# Shaping a nanobody against a Deinococcus DUF7669 protein

The surface this nanobody covers is mostly the side of a helix, where hydrophobic side chains lie among charged ones, with loops nearby. It belongs to a DUF7669 domain-containing protein from Deinococcus.

Target sequence: MTCREAILDAIRDLLRGREDQTFTPVEVALFMLAREAPYKELTIRGTISHLMCTDEPDPTGRRSQELERVGRGRYRLR

Starting nanobody: QLQLVESGGGLVQPGGSLRLSCEASGSISSIQIMAWYRQAPGKQRELVAWITMYGAPGYADSVKGRFTISRDNAKNTVYLQMNSLRPEDTAIYYCAAYTIEDGGIYRHWGKGTPVTVSS

Folding the sequences together gives this model.
């Protein structure tokens, strides 16, 4: 399981039963650390903010569009 | 300055129920998630259940449908209702709290409360 896949899995659990379907990178990192995921906090937070929310397809494949930034450090699933 | 005190553990027969409590005191305003873990002899500590500051619960697959986590914000207490207990639920149960302080994530542990499920 890649860091991206683990992040998406954690987000689905974090949002389950929650009215607000937005989240912050620190909330996701807390969840993953609580579940003892094999990733460092900064890796998790950086992947969310820098690699998973590009507005356009990245031809290099290094960035992706699974997430959307919706303001002031908040994100949602696209 | 954050302290977590568990209670409610004990000896119970298979099929029985117990309710664990974890009271948080001290610097509680930074708590984001509270969780229950358990550790059986010779095994790694494992996540059992968690609850966000918003009251959204989650569970390990092994306890879904049998355990319920809840939070009483007025008492700063989290509960784990454990029903239909099995011998494999025997473990020391630990309360944990996850905080954000000065931009960092910290984990705080209680001392644990033992649960024995046996005939």
């Amino acid at each position: 399981m890649t860091c991206r896949e683990a992040i998406l899995d954690a987000i689905r659990d974090l949002l389950r039963g929650r009215e607000d379907q937005t989240f912050t990178p620190v909330e996701v990192a807390l969840f993953m650390l609580a579940r003892e995921a094999p990733y460092k906090e900064l890796t998790i937070r950086g992947t969310i903010s820098h690699l998973m929310c590009t507005d356009e397809p990245d031809p290099t494949g290094r960035r992706s569009q699974e997430l959307e930034r919706v303001g002031r450090g908040r994100y949602r699933l696209r | 300055q954050l302290q977590l005190v568990e209670s409610g553990g004990g000896l119970v027969q298979p099929g029985g129920s117990l309710r664990l409590s974890c009271e948080a005191s001290g610097s509680i305003s930074s708590i984001q998630i509270m969780a229950w873990y358990r550790q059986a002899p010779g095994k790694q500590r494992e996540l059992v259940a968690w609850i966000t500051m918003y009251g959204a619960p989650g569970y390990a697959d092994s306890v879904k449908g049998r355990f319920t986590i809840s939070r009483d914000n007025a008492k700063n207490t989290v509960y784990l209702q454990m029903n239909s207990l099995r011998p494999e639920d025997t473990a020391i149960y630990y309360c944990a709290a996850y905080t954000i302080e000065d931009g960092g994530i910290y984990r705080h542990w209680g001392k644990g409360t033992p649960v024995t499920v046996s005939s």

All structures and changes in binding described here are computed, not measured. Each step mutates the baseline, the best design so far. Residues are numbered sequentially along each chain, not by an antibody scheme.

## Tyr98 to Phe

Tyr98, in the binder's CDR3 loop, rests on the target's Leu30 and Ala34. What happens without its hydroxyl?

Predicted affinity increases, and Phe98 joins the baseline. It keeps both contacts, while binder Tyr37 meets target Glu36. A less polar ring probably suits this hydrophobic spot.

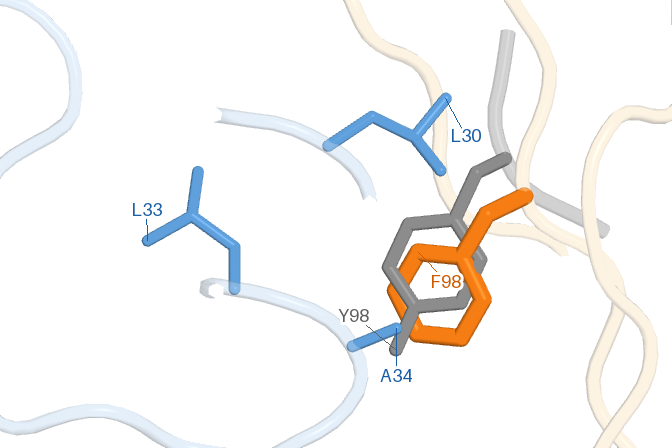
Tyr98 to Phe, with the old side chain gray, the new one orange, and target Leu30, Leu33 and Ala34 blue. These views use one predicted model apiece and draw its polar contacts as dashes; some don't hold up in repeat predictions, and the text doesn't count them.

## Thr99 to Ala

Thr99 in CDR3 only grazes target Leu30. Does trimming it matter?

The prediction hardly moves, so Thr99 stays. Alanine grazes the same residue, suggesting that neither contributes much, though binder Pro57 loses a hydrogen bond to target Arg16.

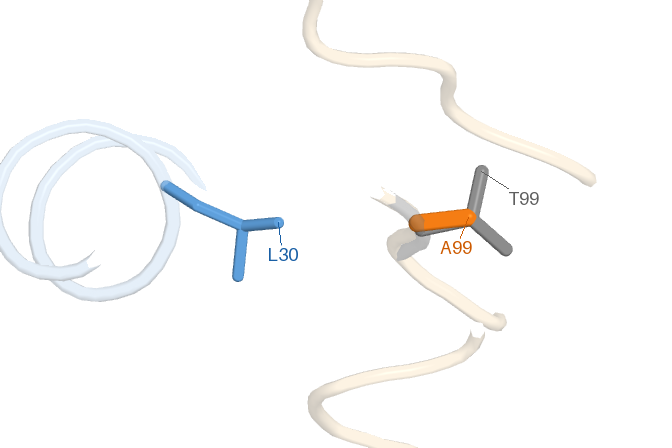
Thr99 to Ala beside target Leu30.

## Pro57 to Leu

The backbone of Pro57 in CDR2 hydrogen-bonds to target Arg16. How does leucine compare?

Predicted affinity is about the same, and Pro57 remains. Leucine makes no lasting contact, so that bond appears dispensable.

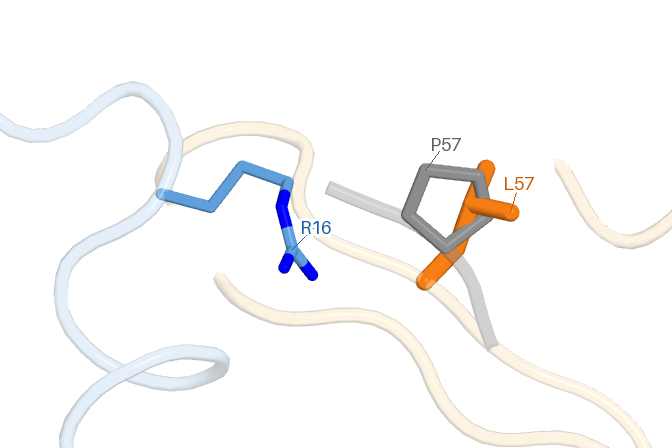
Pro57 to Leu near target Arg16.

## Phe98 to Trp

Phe98 covers target Leu30 and Ala34. What does a larger ring system do?

The modelled interaction gets stronger, and Trp98 is carried forward. It keeps those contacts and reaches target Leu33, probably burying more of the helix's hydrophobic face.

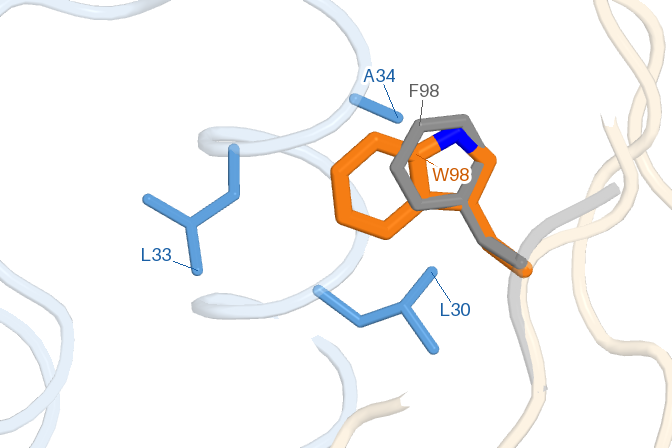
Phe98 to Trp against target Leu30, Leu33 and Ala34.

## Ile28 to Thr

Ile28 in CDR1 has no regular partner on the target. Does a polar replacement register?

The two designs come out roughly level in the prediction, leaving the baseline unchanged. Threonine also finds no partner, which likely explains the tie.

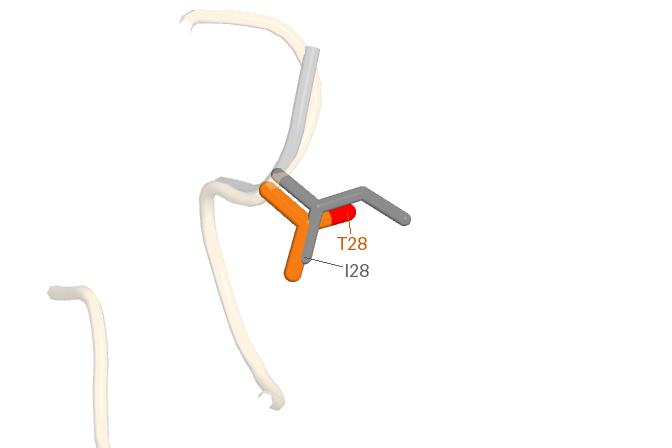
Ile28 to Thr, with no target residue close enough to show.

## Trp98 to Ile

Trp98 spans target Leu30, Leu33 and Ala34. How does a branched hydrophobic side chain fare there?

Predicted affinity decreases sharply, and Trp98 stays. The variant cannot be placed reliably on the target, perhaps because isoleucine is too short to cover the patch.

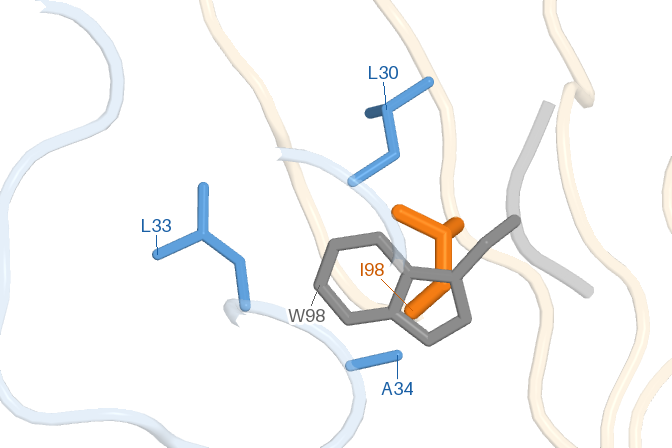
Trp98 to Ile beside target Leu30, Leu33 and Ala34.

## Ile105 to Pro

Ile105 in CDR3 nestles among target Val26, Ala29, Leu30 and Glu41. What follows from putting proline here?

This variant is expected to be a much weaker binder and is set aside. Proline loses Val26 and Ala29, and binder Tyr37 leaves target Glu36. The compact ring probably underfills the site and may distort the loop.

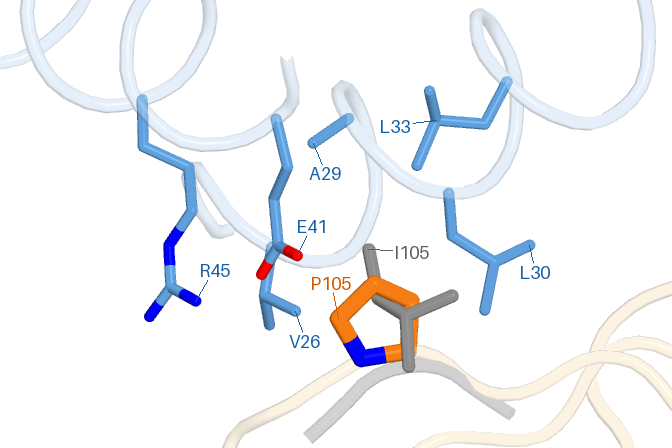
Ile105 to Pro among target Val26, Ala29, Leu30 and Glu41.

## Pro57 to Arg, Gly103 to Ile and Ile105 to Thr

Pro57 bonds to target Arg16, Gly103 in CDR3 brushes target Val26 and Arg45, and Ile105 fills the site around target Ala29. What if all three change?

The combination comes out far behind in the prediction and is dropped. It has no dependable binding position. A polar threonine in a largely hydrophobic site could contribute, but no single mutation can be blamed.

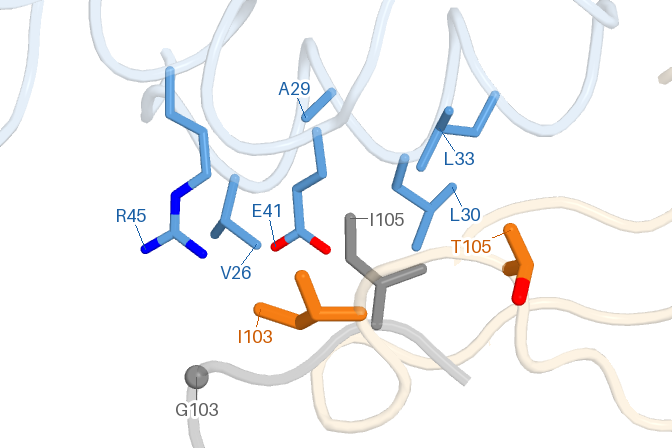
Ile105 to Thr and Gly103 to Ile, overlaid on the baseline pose near target Val26, Ala29, Leu30 and Arg45.

## Trp98 to Met

Trp98 lays a rigid surface across target Leu30, Leu33 and Ala34. How does a flexible chain compare?

The modelled interaction gets much weaker, so Trp98 remains. Methionine misses Leu33, and binder Tyr37 and Leu47 lose interactions with target Glu36. New hydrogen bonds, from binder Gly103 to target Arg45 and binder Arg107 to the Leu33 backbone, apparently cannot replace broad aromatic packing.

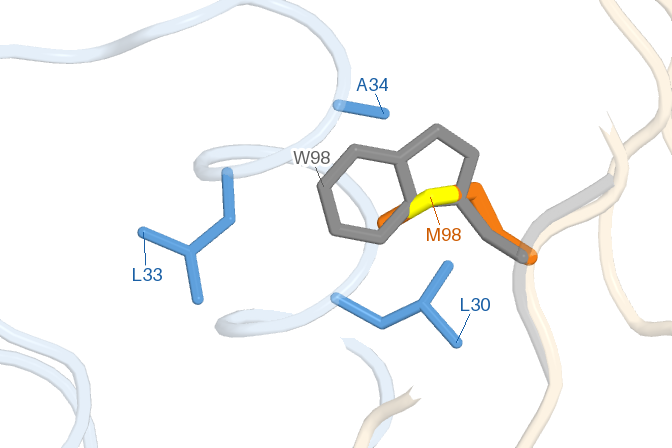
Trp98 to Met against target Leu30, Leu33 and Ala34.

## Tyr54 to Phe

Tyr54 in CDR2 leans on target Arg18. Does its hydroxyl matter?

Predicted affinity holds about steady, and the baseline keeps tyrosine. Phenylalanine meets Arg18 too, suggesting that the ring provides the contact.

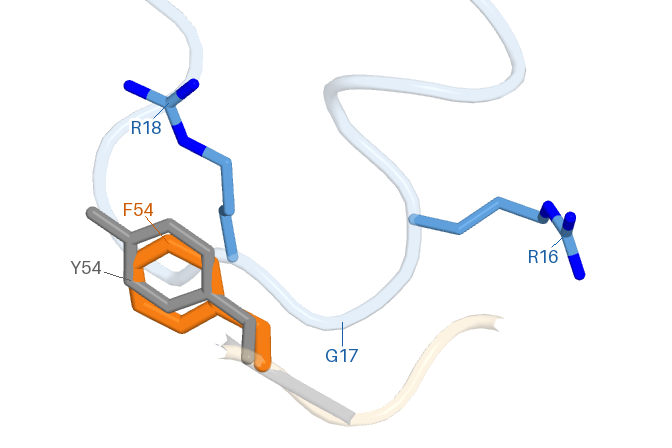
Tyr54 to Phe beside target Arg16, Gly17 and Arg18.

## Ile105 to Trp

Ile105 touches target Val26, Ala29, Leu30 and Glu41. What does extra bulk do here?

A far weaker binder is expected, and Ile105 stays. No reliable complex emerges, plausibly because tryptophan overfills the space.

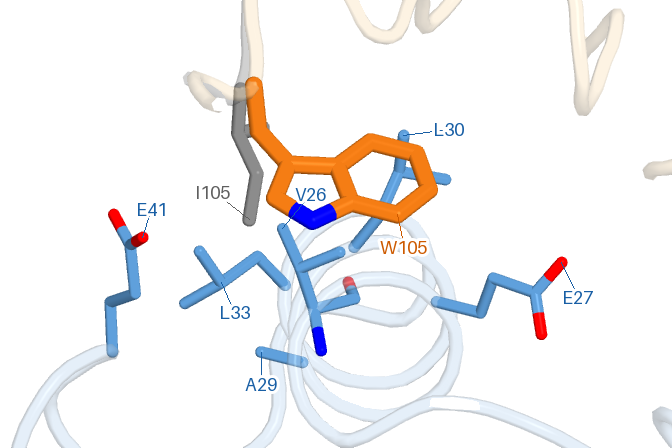
Ile105 to Trp, overlaid on the baseline pose among target Val26, Ala29, Leu30 and Glu41.

## Trp98 to Leu

Trp98 contacts target Leu30, Leu33 and Ala34. How does leucine do against those leucines?

It falls far behind in the prediction and is not kept. The binder's placement becomes uncertain. As with isoleucine and methionine, hydrophobicity without a broad ring seems insufficient.

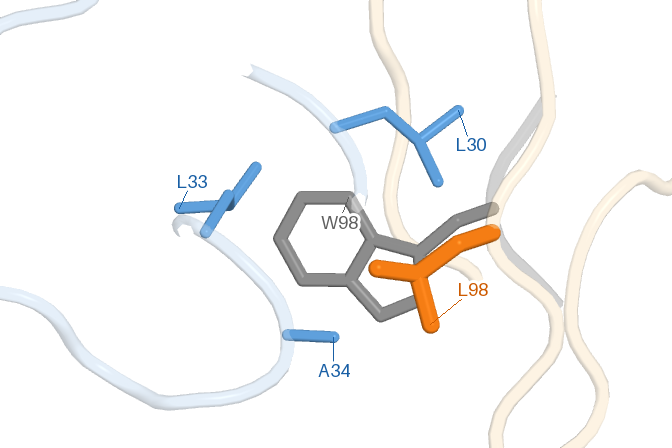
Trp98 to Leu beside target Leu30, Leu33 and Ala34.

## Gln32 to Leu, Ile33 to Val and Ala56 to Ser

In CDR1, Gln32 touches target Leu30, and Ile33 touches target Leu30 and Phe31. In CDR2, Ala56 meets target Arg16. What do these mutations do together?

Predicted affinity increases, and all three enter the baseline. Leu32 adds target Glu27, Val33 adds target Ala34, and Ser56 hydrogen-bonds to target Arg16 and the Asp13 backbone. Binder Thr52 and Tyr54 gain target Phe31 and Gly17, respectively, while framework Tyr37 and Leu47 give up interactions around target Ala34 and Glu36. Closer packing and new polar bonds may both help, but this step cannot separate them.

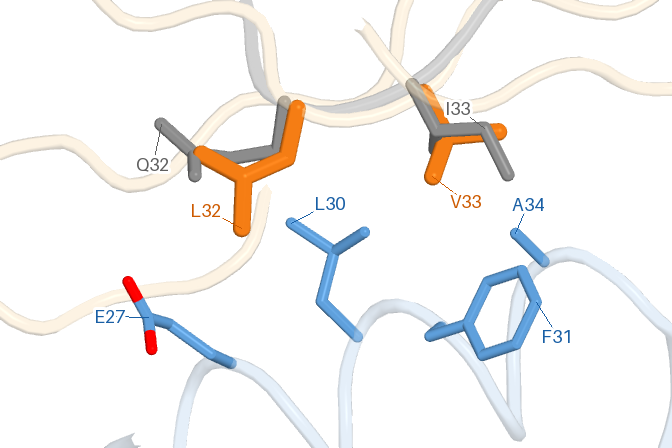
Ile33 to Val and Gln32 to Leu against target Glu27, Leu30, Phe31 and Ala34.

## Ile100 to Tyr

Ile100 in CDR3 sits against target Val26, Glu27 and Leu30. How does this site take an aromatic ring?

The modelled interaction weakens greatly, so Ile100 remains. Tyrosine retains only Val26, and binder Tyr54 loses target Gly17. The long ring probably cannot settle where isoleucine fits.

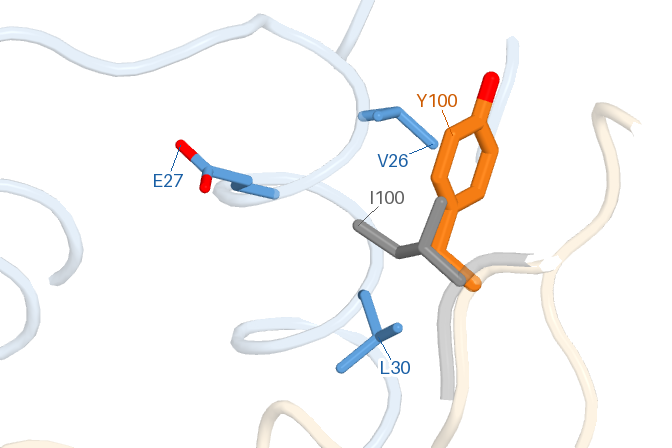
Ile100 to Tyr near target Val26, Glu27 and Leu30.

## Val33 to Ile

Val33 meets target Leu30, Phe31 and Ala34. What if it alone reverts?

Predicted affinity decreases, so valine earns its place in this baseline. Isoleucine misses Ala34. The framework interactions return, but binder Tyr54 loses target Gly17 and Ser56 loses its bond to target Asp13. The extra carbon may tilt the binder away from the CDR2 contacts.

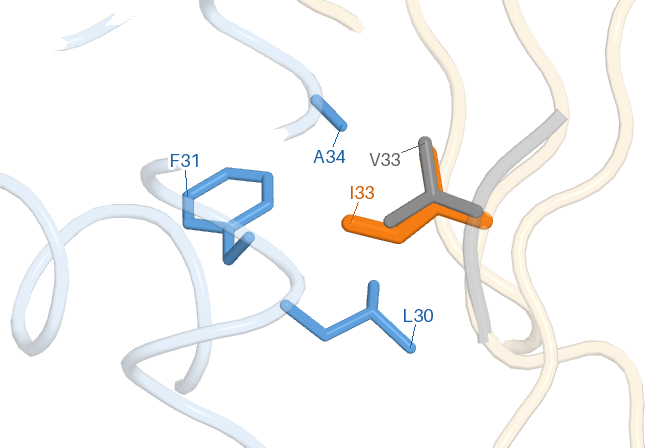
Val33 to Ile against target Leu30, Phe31 and Ala34.

## Gly103 to Pro

Gly103 only skims target Val26 and Arg45. What comes of stiffening CDR3 here?

The variant comes out behind in the prediction, and glycine stays. Proline makes no sustained contact, and binder Val33 loses target Ala34 as the framework interactions return. The loop may need glycine's backbone freedom.

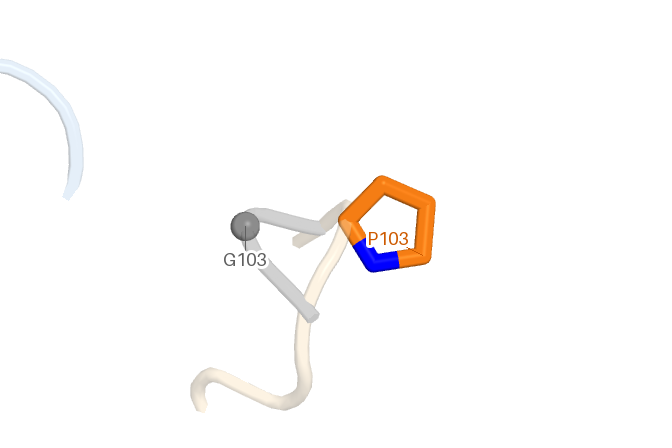
Gly103 to Pro, with no target residue near enough to draw.

## Leu32 to Ile, Trp98 to Val and Gly103 to Tyr

Leu32 touches target Glu27 and Leu30, Trp98 covers target Leu30, Leu33 and Ala34, and Gly103 brushes target Val26 and Arg45. How does this combination fare?

It is expected to bind much more weakly and is discarded. No trustworthy arrangement is found. Losing the ring at position 98 fits the earlier pattern, although the other mutations may contribute.

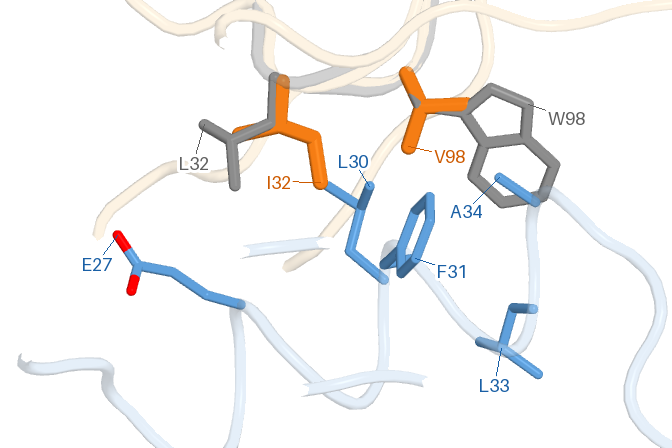
Leu32 to Ile and Trp98 to Val, overlaid on the baseline pose by target Glu27, Leu30, Leu33 and Ala34.

## Tyr54 to Asn

Tyr54 lies along target Gly17 and Arg18. What does a small polar side chain do against this loop?

Predicted affinity drops steeply, and Tyr54 is retained. The variant has no well-defined placement, so its contacts cannot explain why. Since phenylalanine is tolerated in an earlier baseline, the missing ring is the likely cause.

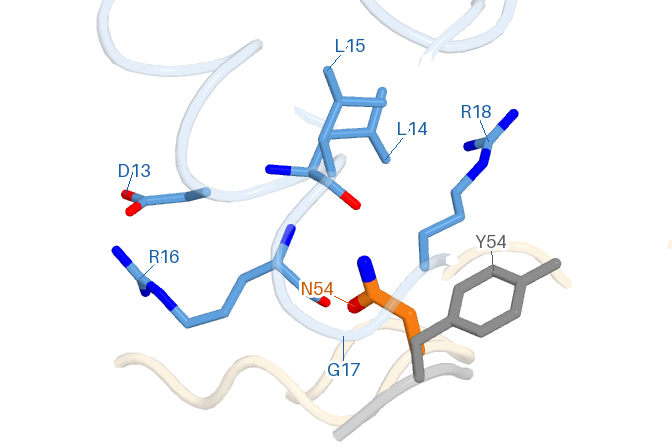
Tyr54 to Asn, overlaid on the baseline pose near target Asp13, Arg16, Gly17 and Arg18.

## What this target wants

The best design carries Gln32 to Leu, Ile33 to Val, Ala56 to Ser and Tyr98 to Trp. It comes out far ahead of the start in the prediction, with a confidently modelled interface.

Final sequence: QLQLVESGGGLVQPGGSLRLSCEASGSISSILVMAWYRQAPGKQRELVAWITMYGSPGYADSVKGRFTISRDNAKNTVYLQMNSLRPEDTAIYYCAAWTIEDGGIYRHWGKGTPVTVSS

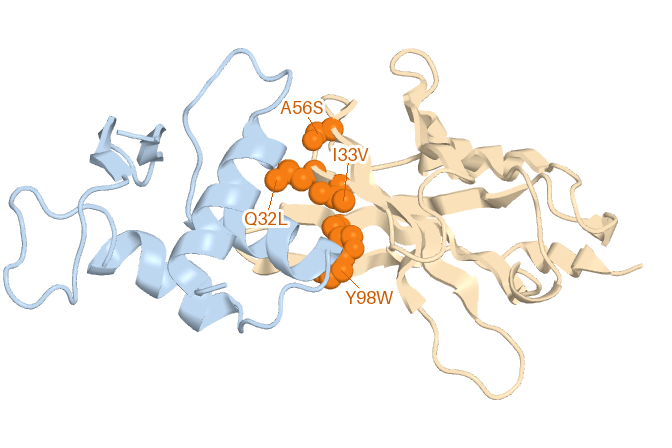
The final complex, with the target pale blue, the binder pale orange and side chains that differ from the start as orange spheres.

The predictions favor a closely fitted hydrophobic cover around target Leu30. On the binder, that means a broad aromatic at 98, preferably tryptophan, isoleucines at 100 and 105, and valine at 33, while Trp50 and Thr52 lie against target Phe31. Facing the target's Gly17 and Arg18, they favor an aromatic ring at binder position 54, with or without a hydroxyl. Binder Leu32 and the hydrogen-bonding Ser56 fit this interface, though neither is tested alone.

The mutations tried at binder positions 28, 57 and 99 matter little on their own. The predictions argue against removing the rings at 54 and 98, putting bulky aromatics at 100 or 105, and placing proline at 103 or 105.